Interviewer: The starting design is a nanobody against a HicB family antitoxin from an Acidobacteriota bacterium.

The target's sequence is: MADHRVIYRRSPKGGWVASVEGVRRCRGRGRTLRQARRQLRAALARVVEDPYSIDFVEDVRLPPPARRLIVQHWAARRRLEKETARANGATRVALDALLLLRLDVKDAADLLGLPPLKLQKLRGPRARAKRTAVETVAG

The nanobody's sequence is: QVQLVESGGGLVQAGDSLRLSCAASGRISDFTFMGWFRQAPGKERERVASINLLIGPKDYADSVKGRFTISRDNAKRTLYLQMNTLKPEDTAVYYCAASDWDGRWYWGQGTQVTVSS

Predicted starting complex, target first:
């Protein structure tokens, strides 16, 4: 039932050394985290009765500057996702206005600087005049 | 051949709470990343909450910070999303996703959450 904390540290020669917190003489070494983990499970099998019933809680140890860069990476990815959604919303509003002026979708695409297929995607699930009743699928 | 199955969706009133569950056919420790995503009609799929299982940080979309909490129970092989103070704009199909140590991605079938005003 208890989770075991597995600590991964960089080896001086490169690669990783994995160990289980509170378990001595049980290490896994590998060039990658995955390899080190596999070797740790193999080593653990020699010191515990049911090694495959043990759940790990992973703790990859990196210097604080590296951890901060990873956090910054995820923050930037989230910001990109948010700004993409905002841009798509603005495009949808502009497209709707142009269509109210009865512009052809091809002209709207040229004015907005976007491919017509992307504009169709942004219009959402509007019924098409042609064969729209056939394509109704519960969402 | 890992499978993820979401449950716990439904129709609720604004201000209510709801907890989503994602049952995994394998151990949670076999993943390096898990998260919840949602897609409302006519909108793109967006990340709601996630856990990097290697370095530990949880990440939340700004729109749900302070209201939603992601958590896991390794023994039950389950990922949770606790959704408090629900709003109509939270209406969407919610998906569970995970990446394993081989870099493979798995997605659930989704569970509908509908919040009425």

How does it sit?

Designer: All structures and outcomes here come from computation, not from experiment. The nanobody lies against arginine-rich helices and a neighbouring strand. Its Asp30, Asp59 and Asp102 form salt bridges with the target's Arg37, Arg78 and Arg34, respectively. In CDR3, Trp101 rests against the target's Leu33, Arg34, Arg37 and Glu58. In CDR2, Leu54 meets the strand, and Ile55 touches the target's Arg67 and Ile70. The framework joins in, with Arg47 pairing with the target's Glu81.

Interviewer: What does the binder change Asp102→Gln do, in CDR3?

Designer: The variant is predicted to bind worse. Aspartate pairs with the target's Arg34, whereas with neutral glutamine the model finds no reliable placement. That suggests the charge matters here.

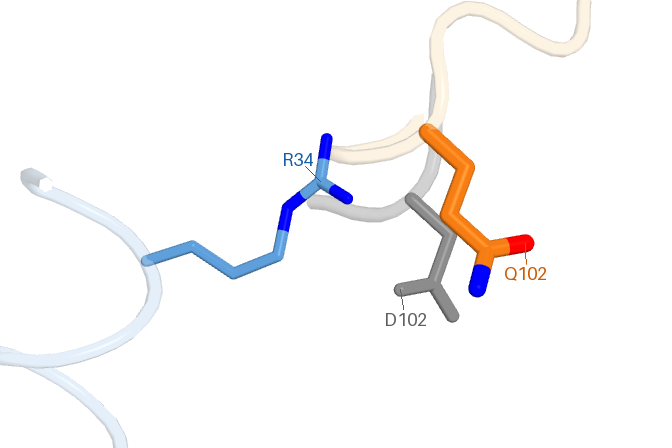
Asp102→Gln beside the target's Arg34, with the old side chain gray, the new one orange and the target's residues blue. Dashes in these pictures mark polar contacts in a single prediction; the text goes by what most predictions agree on, which may be fewer bonds.

Interviewer: And Arg27→Tyr, in CDR1?

Designer: That is a predicted loss. Arginine sits near a like charge, the target's Arg41, but also hydrogen-bonds to the backbone of the target's Tyr52. Tyrosine removes the repulsion yet leaves the pose uncertain, perhaps because its rigid ring fits poorly.

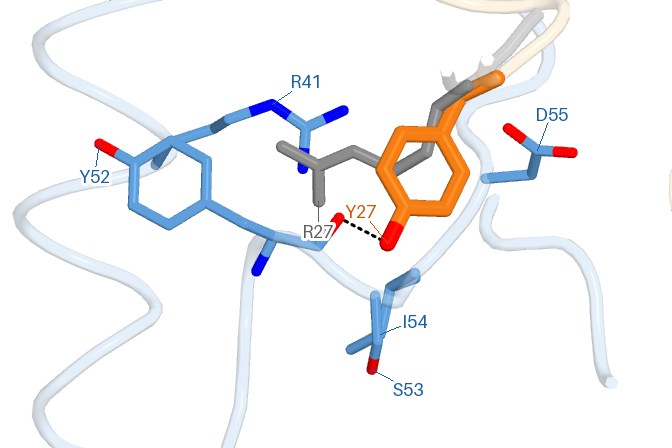
Arg27→Tyr with the target's Arg41, Tyr52 and Asp55.

Interviewer: What about Asp102→Glu?

Designer: Predicted binding is about the same, so Asp102 stays. Glutamate only grazes the target's Arg34, and the binder loses contacts from Gly42 to the target's Arg92 and from Asp59, in packing, to its Arg78. Set beside glutamine, this suggests that a negative charge helps even without a close salt bridge.

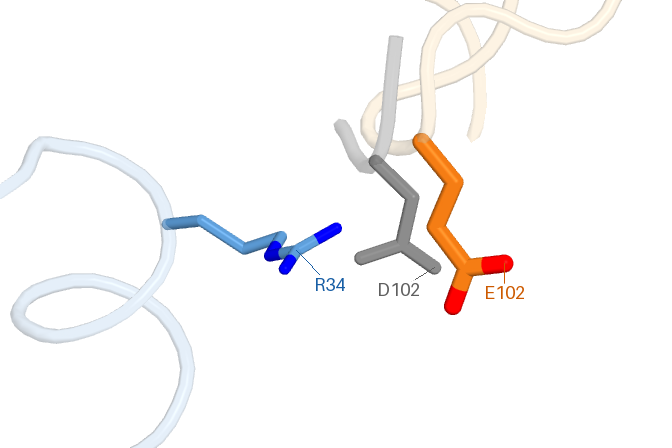
Asp102→Glu beside the target's Arg34.

Interviewer: How do Leu53→Ile in CDR2 and Gly103→Pro in CDR3 fare together?

Designer: By the model, that variant is less likely to bind. Leu53 only brushes the target's Glu58 and Gly103 has no lasting contact, so contacts don't explain why the pose becomes unreliable. Proline may distort the loop, but the two effects can't be separated.

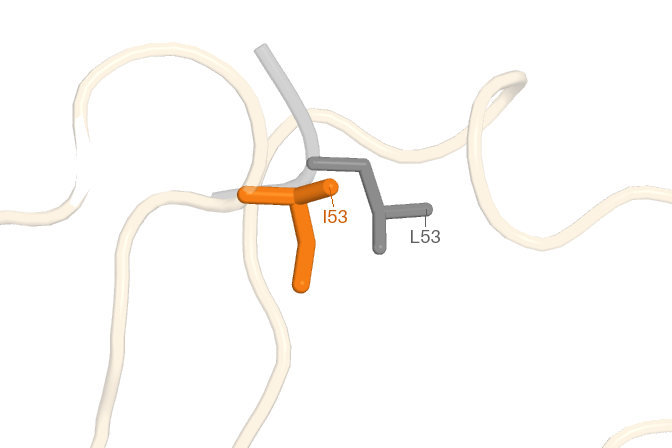
Leu53→Ile, with no target residue near enough to draw.

Interviewer: What happens with Leu54→Ser, in CDR2?

Designer: It is predicted to destabilize the complex. Leucine lies against the target's Glu58 and shares a backbone hydrogen bond with its Val60. Serine could make the same bond, yet no clear pose emerges, so leucine's packing probably helps hold the loop against the strand.

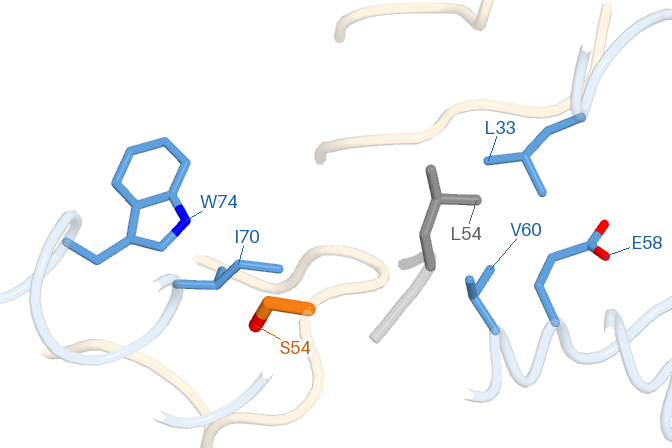
Leu54→Ser laid onto the earlier design's pose, near the target's Leu33, Glu58 and Val60.

Interviewer: And Asp30→Thr in CDR1 with Ile55→Leu in CDR2?

Designer: The prediction is essentially unchanged, and neither is kept. Threonine gives up the salt bridge to the target's Arg37. Leucine preserves the contacts with the target's Arg67 and Ile70 and adds its Val60, while the binder's Arg27 gains a salt bridge to the target's Asp55. Gains and losses may cancel.

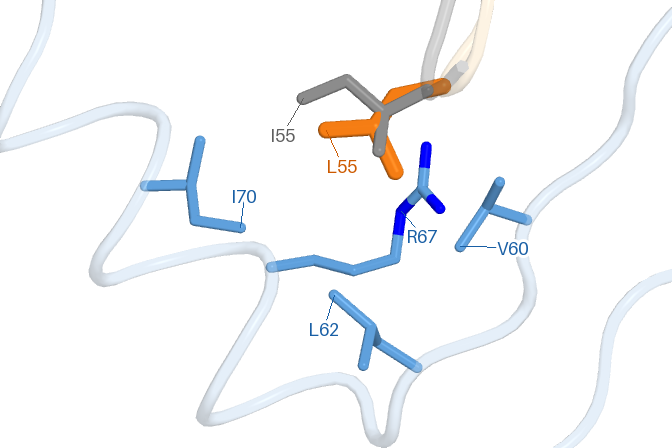
Ile55→Leu among the target's Val60, Leu62, Arg67 and Ile70.

Interviewer: What does Leu54→Tyr do?

Designer: This variant is predicted to bind worse. Where leucine fits against the target's Glu58 and Val60, tyrosine leaves no dependable pose. Since both a smaller and a larger side chain lose, the site seems to prefer a medium-sized, nonpolar one.

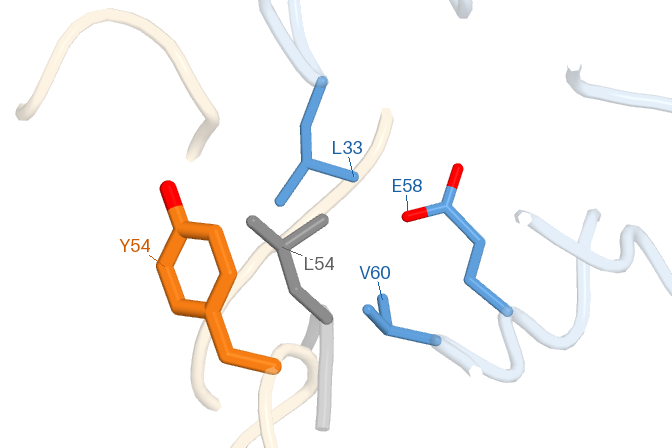
Leu54→Tyr with the target's Leu33, Glu58 and Val60.

Interviewer: How about Asn52→Leu in CDR2 with Ser99→Lys in CDR3?

Designer: That is a large predicted gain, and the variant becomes the best design so far. Asparagine hardly reaches the target's Trp74, while leucine packs against it, a natural match for a broad aromatic ring. Position 99 has no steady contact before or after. The binder's Phe33 also meets that tryptophan, and its Pro57 and Glu44 reach the target's Val71 and Ala85, though some polar framework contacts go. The new packing is a plausible cause, but this variant alone can't credit either change.

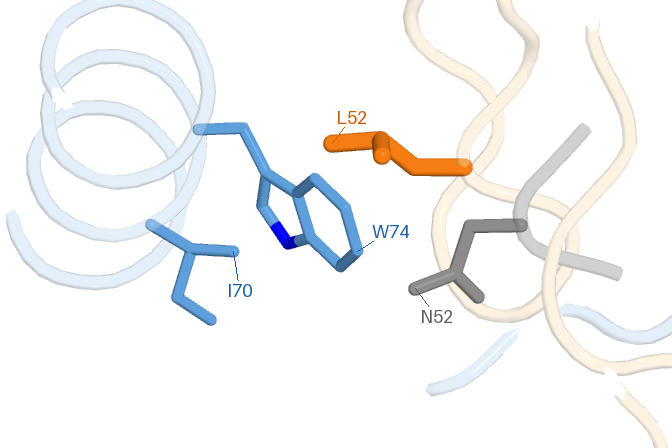
Asn52→Leu beside the target's Ile70 and Trp74.

Interviewer: On that design, what does Arg27→Asn do?

Designer: It is about as likely to bind, by the model, so Arg27 stays. Arginine here bonds to the backbone of the target's Tyr52 but lies near its Arg37 and Arg41. Asparagine avoids that repulsion and hydrogen-bonds to the target's Asp55 instead, apparently an even trade.

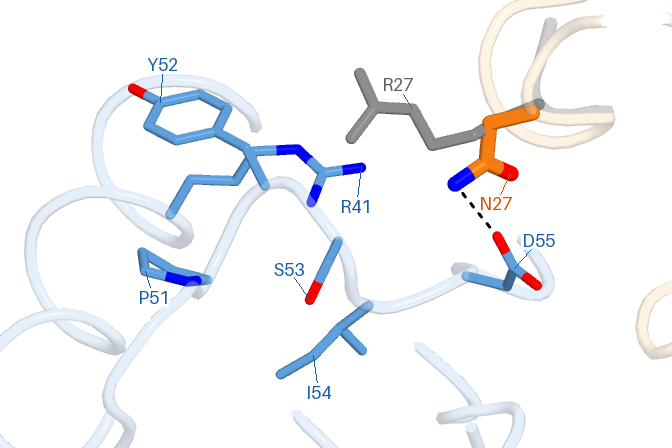
Arg27→Asn with the target's Arg41, Tyr52 and Asp55.

Interviewer: And Leu53→Ala?

Designer: It is predicted to bind better and is carried forward. Either side chain only skims the target's Glu58, so direct contact doesn't explain it. The smaller residue may let the loops resettle: the binder's Ser29 shifts from the target's Phe56 to its Asp55, and the binder's Asn74 gains a hydrogen bond to the target's Asp3. The binder's Phe33, however, leaves the target's Trp74.

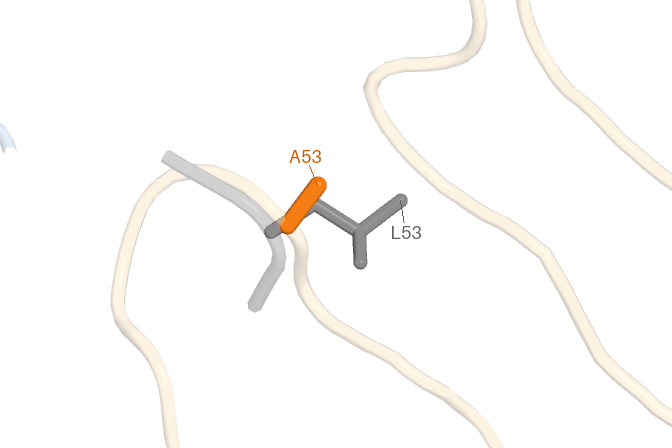
Leu53→Ala, with no target residue close enough to show.

Interviewer: What about Asp59→Glu, in CDR2?

Designer: The predicted loss is large. Aspartate forms a salt bridge with the target's Arg78, and glutamate, despite the same charge, gives no trustworthy pose. Its extra carbon probably puts the acid in an unsuitable place.

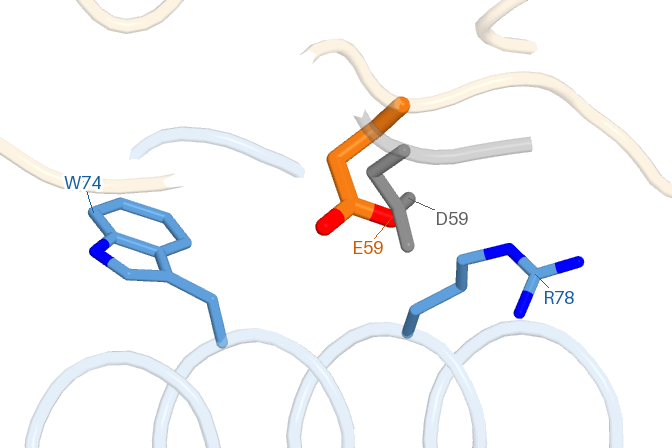
Asp59→Glu beside the target's Trp74 and Arg78.

Interviewer: How do Ile55→Asp and Asp59→Lys fare together?

Designer: The model makes this variant far less likely to bind, and can't place it with confidence. Ile55 lies against the target's Ile70 and Trp74, a poor setting for a charge, while lysine puts a positive group where Asp59 pairs with the target's Arg78. Either change, or both, could be responsible.

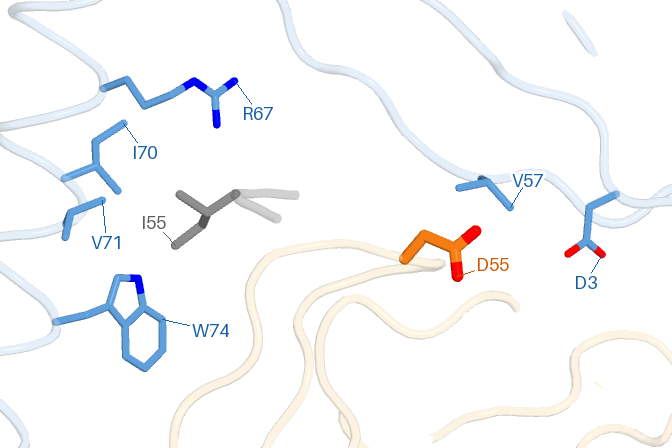
Ile55→Asp laid onto the earlier design's pose, near the target's Arg67, Ile70, Val71 and Trp74.

Interviewer: What happens with Pro57→Phe, in CDR2?

Designer: It is predicted to stabilize the complex, giving a new best design so far. Proline by now has no steady contact, whereas phenylalanine reaches the target's Val71. The binder's Phe33 returns to the target's Trp74, and Leu54 regains its backbone bond to the target's Val60, though Ile55 slips off the target's Ile70. Covering more of this nonpolar helix face likely helps.

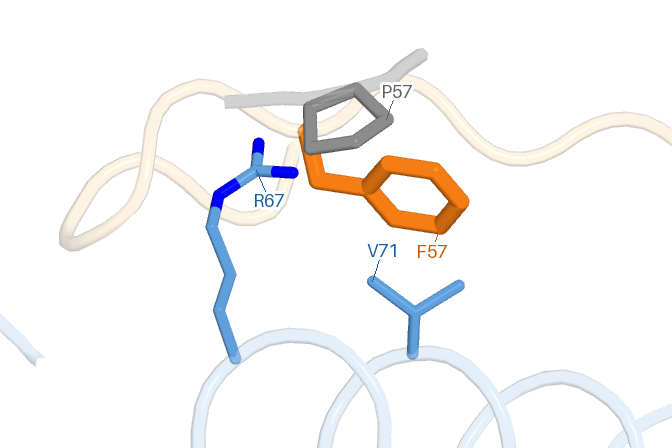
Pro57→Phe with the target's Arg67 and Val71.

Interviewer: And Ile28→Thr, in CDR1?

Designer: That brings a predicted loss. Isoleucine has no stable target contact, and threonine merely grazes the target's Asp55. Although some contacts form elsewhere, the binder's Ser29 loses its hydrogen bond to that aspartate, and its Asp30 loses a salt bridge to the target's Arg41. Isoleucine may support the loop from within.

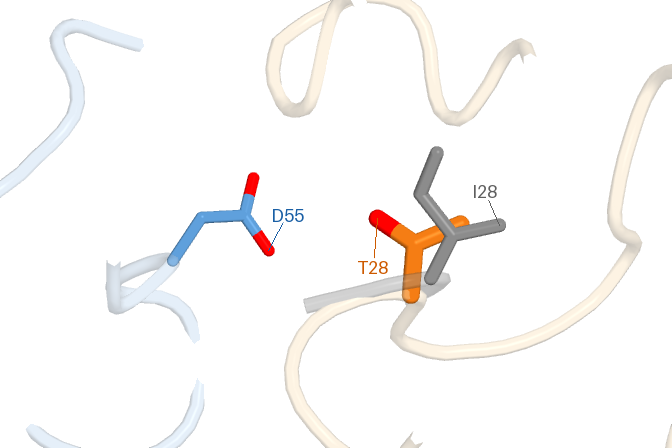
Ile28→Thr near the target's Asp55.

Interviewer: What does the reversal Leu52→Asn do?

Designer: The variant is predicted to bind worse, so leucine stays. Packing against the target's Trp74 fades to a light touch, even as the binder's Ile55 recovers the target's Ile70. With Lys99 still present, this isolates a contribution from Leu52, while leaving open whether the lysine helps too.

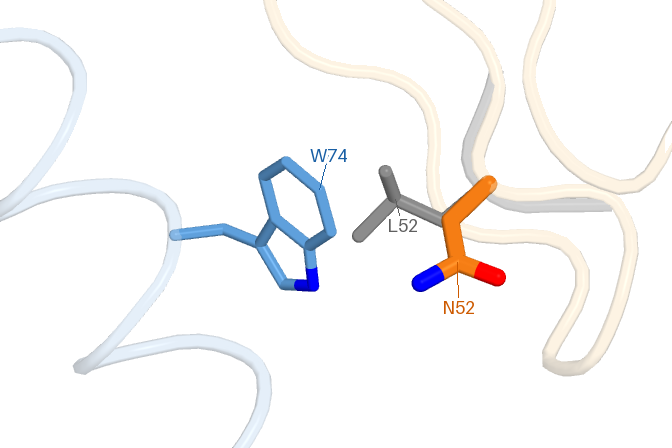
Leu52→Asn beside the target's Trp74.

Interviewer: Which design comes out best overall?

Designer: The one carrying Asn52→Leu, Leu53→Ala, Pro57→Phe and Ser99→Lys. It is predicted to bind far better than the start, with a confidently modelled interface.

Its sequence is: QVQLVESGGGLVQAGDSLRLSCAASGRISDFTFMGWFRQAPGKERERVASILALIGFKDYADSVKGRFTISRDNAKRTLYLQMNTLKPEDTAVYYCAAKDWDGRWYWGQGTQVTVSS

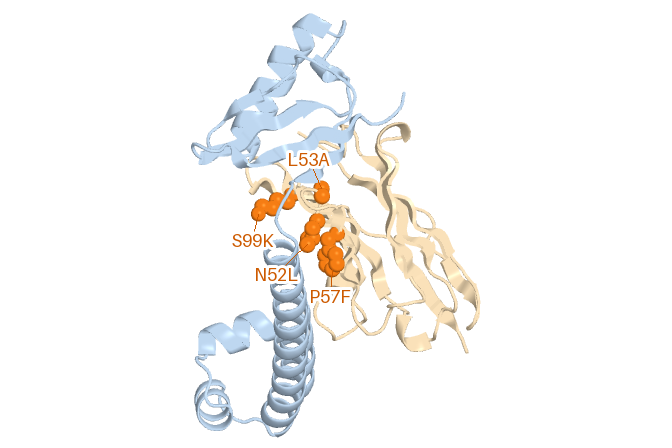
The whole final complex, with the target pale blue, the binder pale orange and the side chains that differ from the start as orange spheres.

Interviewer: So what does this target want from a binder?

Designer: The predictions favor nonpolar cover for the target's Val71 and Trp74, supplied by the binder's Phe57, Leu52 and Phe33. Nearby, they favor a small residue at binder position 53 and leucine at 54, against the target's strand.

They also favor acids facing the target's arginines. Binder position 59 prefers aspartate specifically, while 102 accepts either acid. The binder's Asp30 pairs with the target's Arg37 and Arg41, although threonine is tolerated there alongside Ile55→Leu. The binder's Trp101, Glu44 and Arg47 carry contacts too, but no variant tests them.

The predictions argue against lengthening the acid at 59, neutralizing 102, putting serine or tyrosine at 54, or placing threonine at 28. Position 27 takes arginine or asparagine better than tyrosine. Ile55→Asp with Asp59→Lys, and Leu53→Ile with Gly103→Pro, are disfavored as pairs.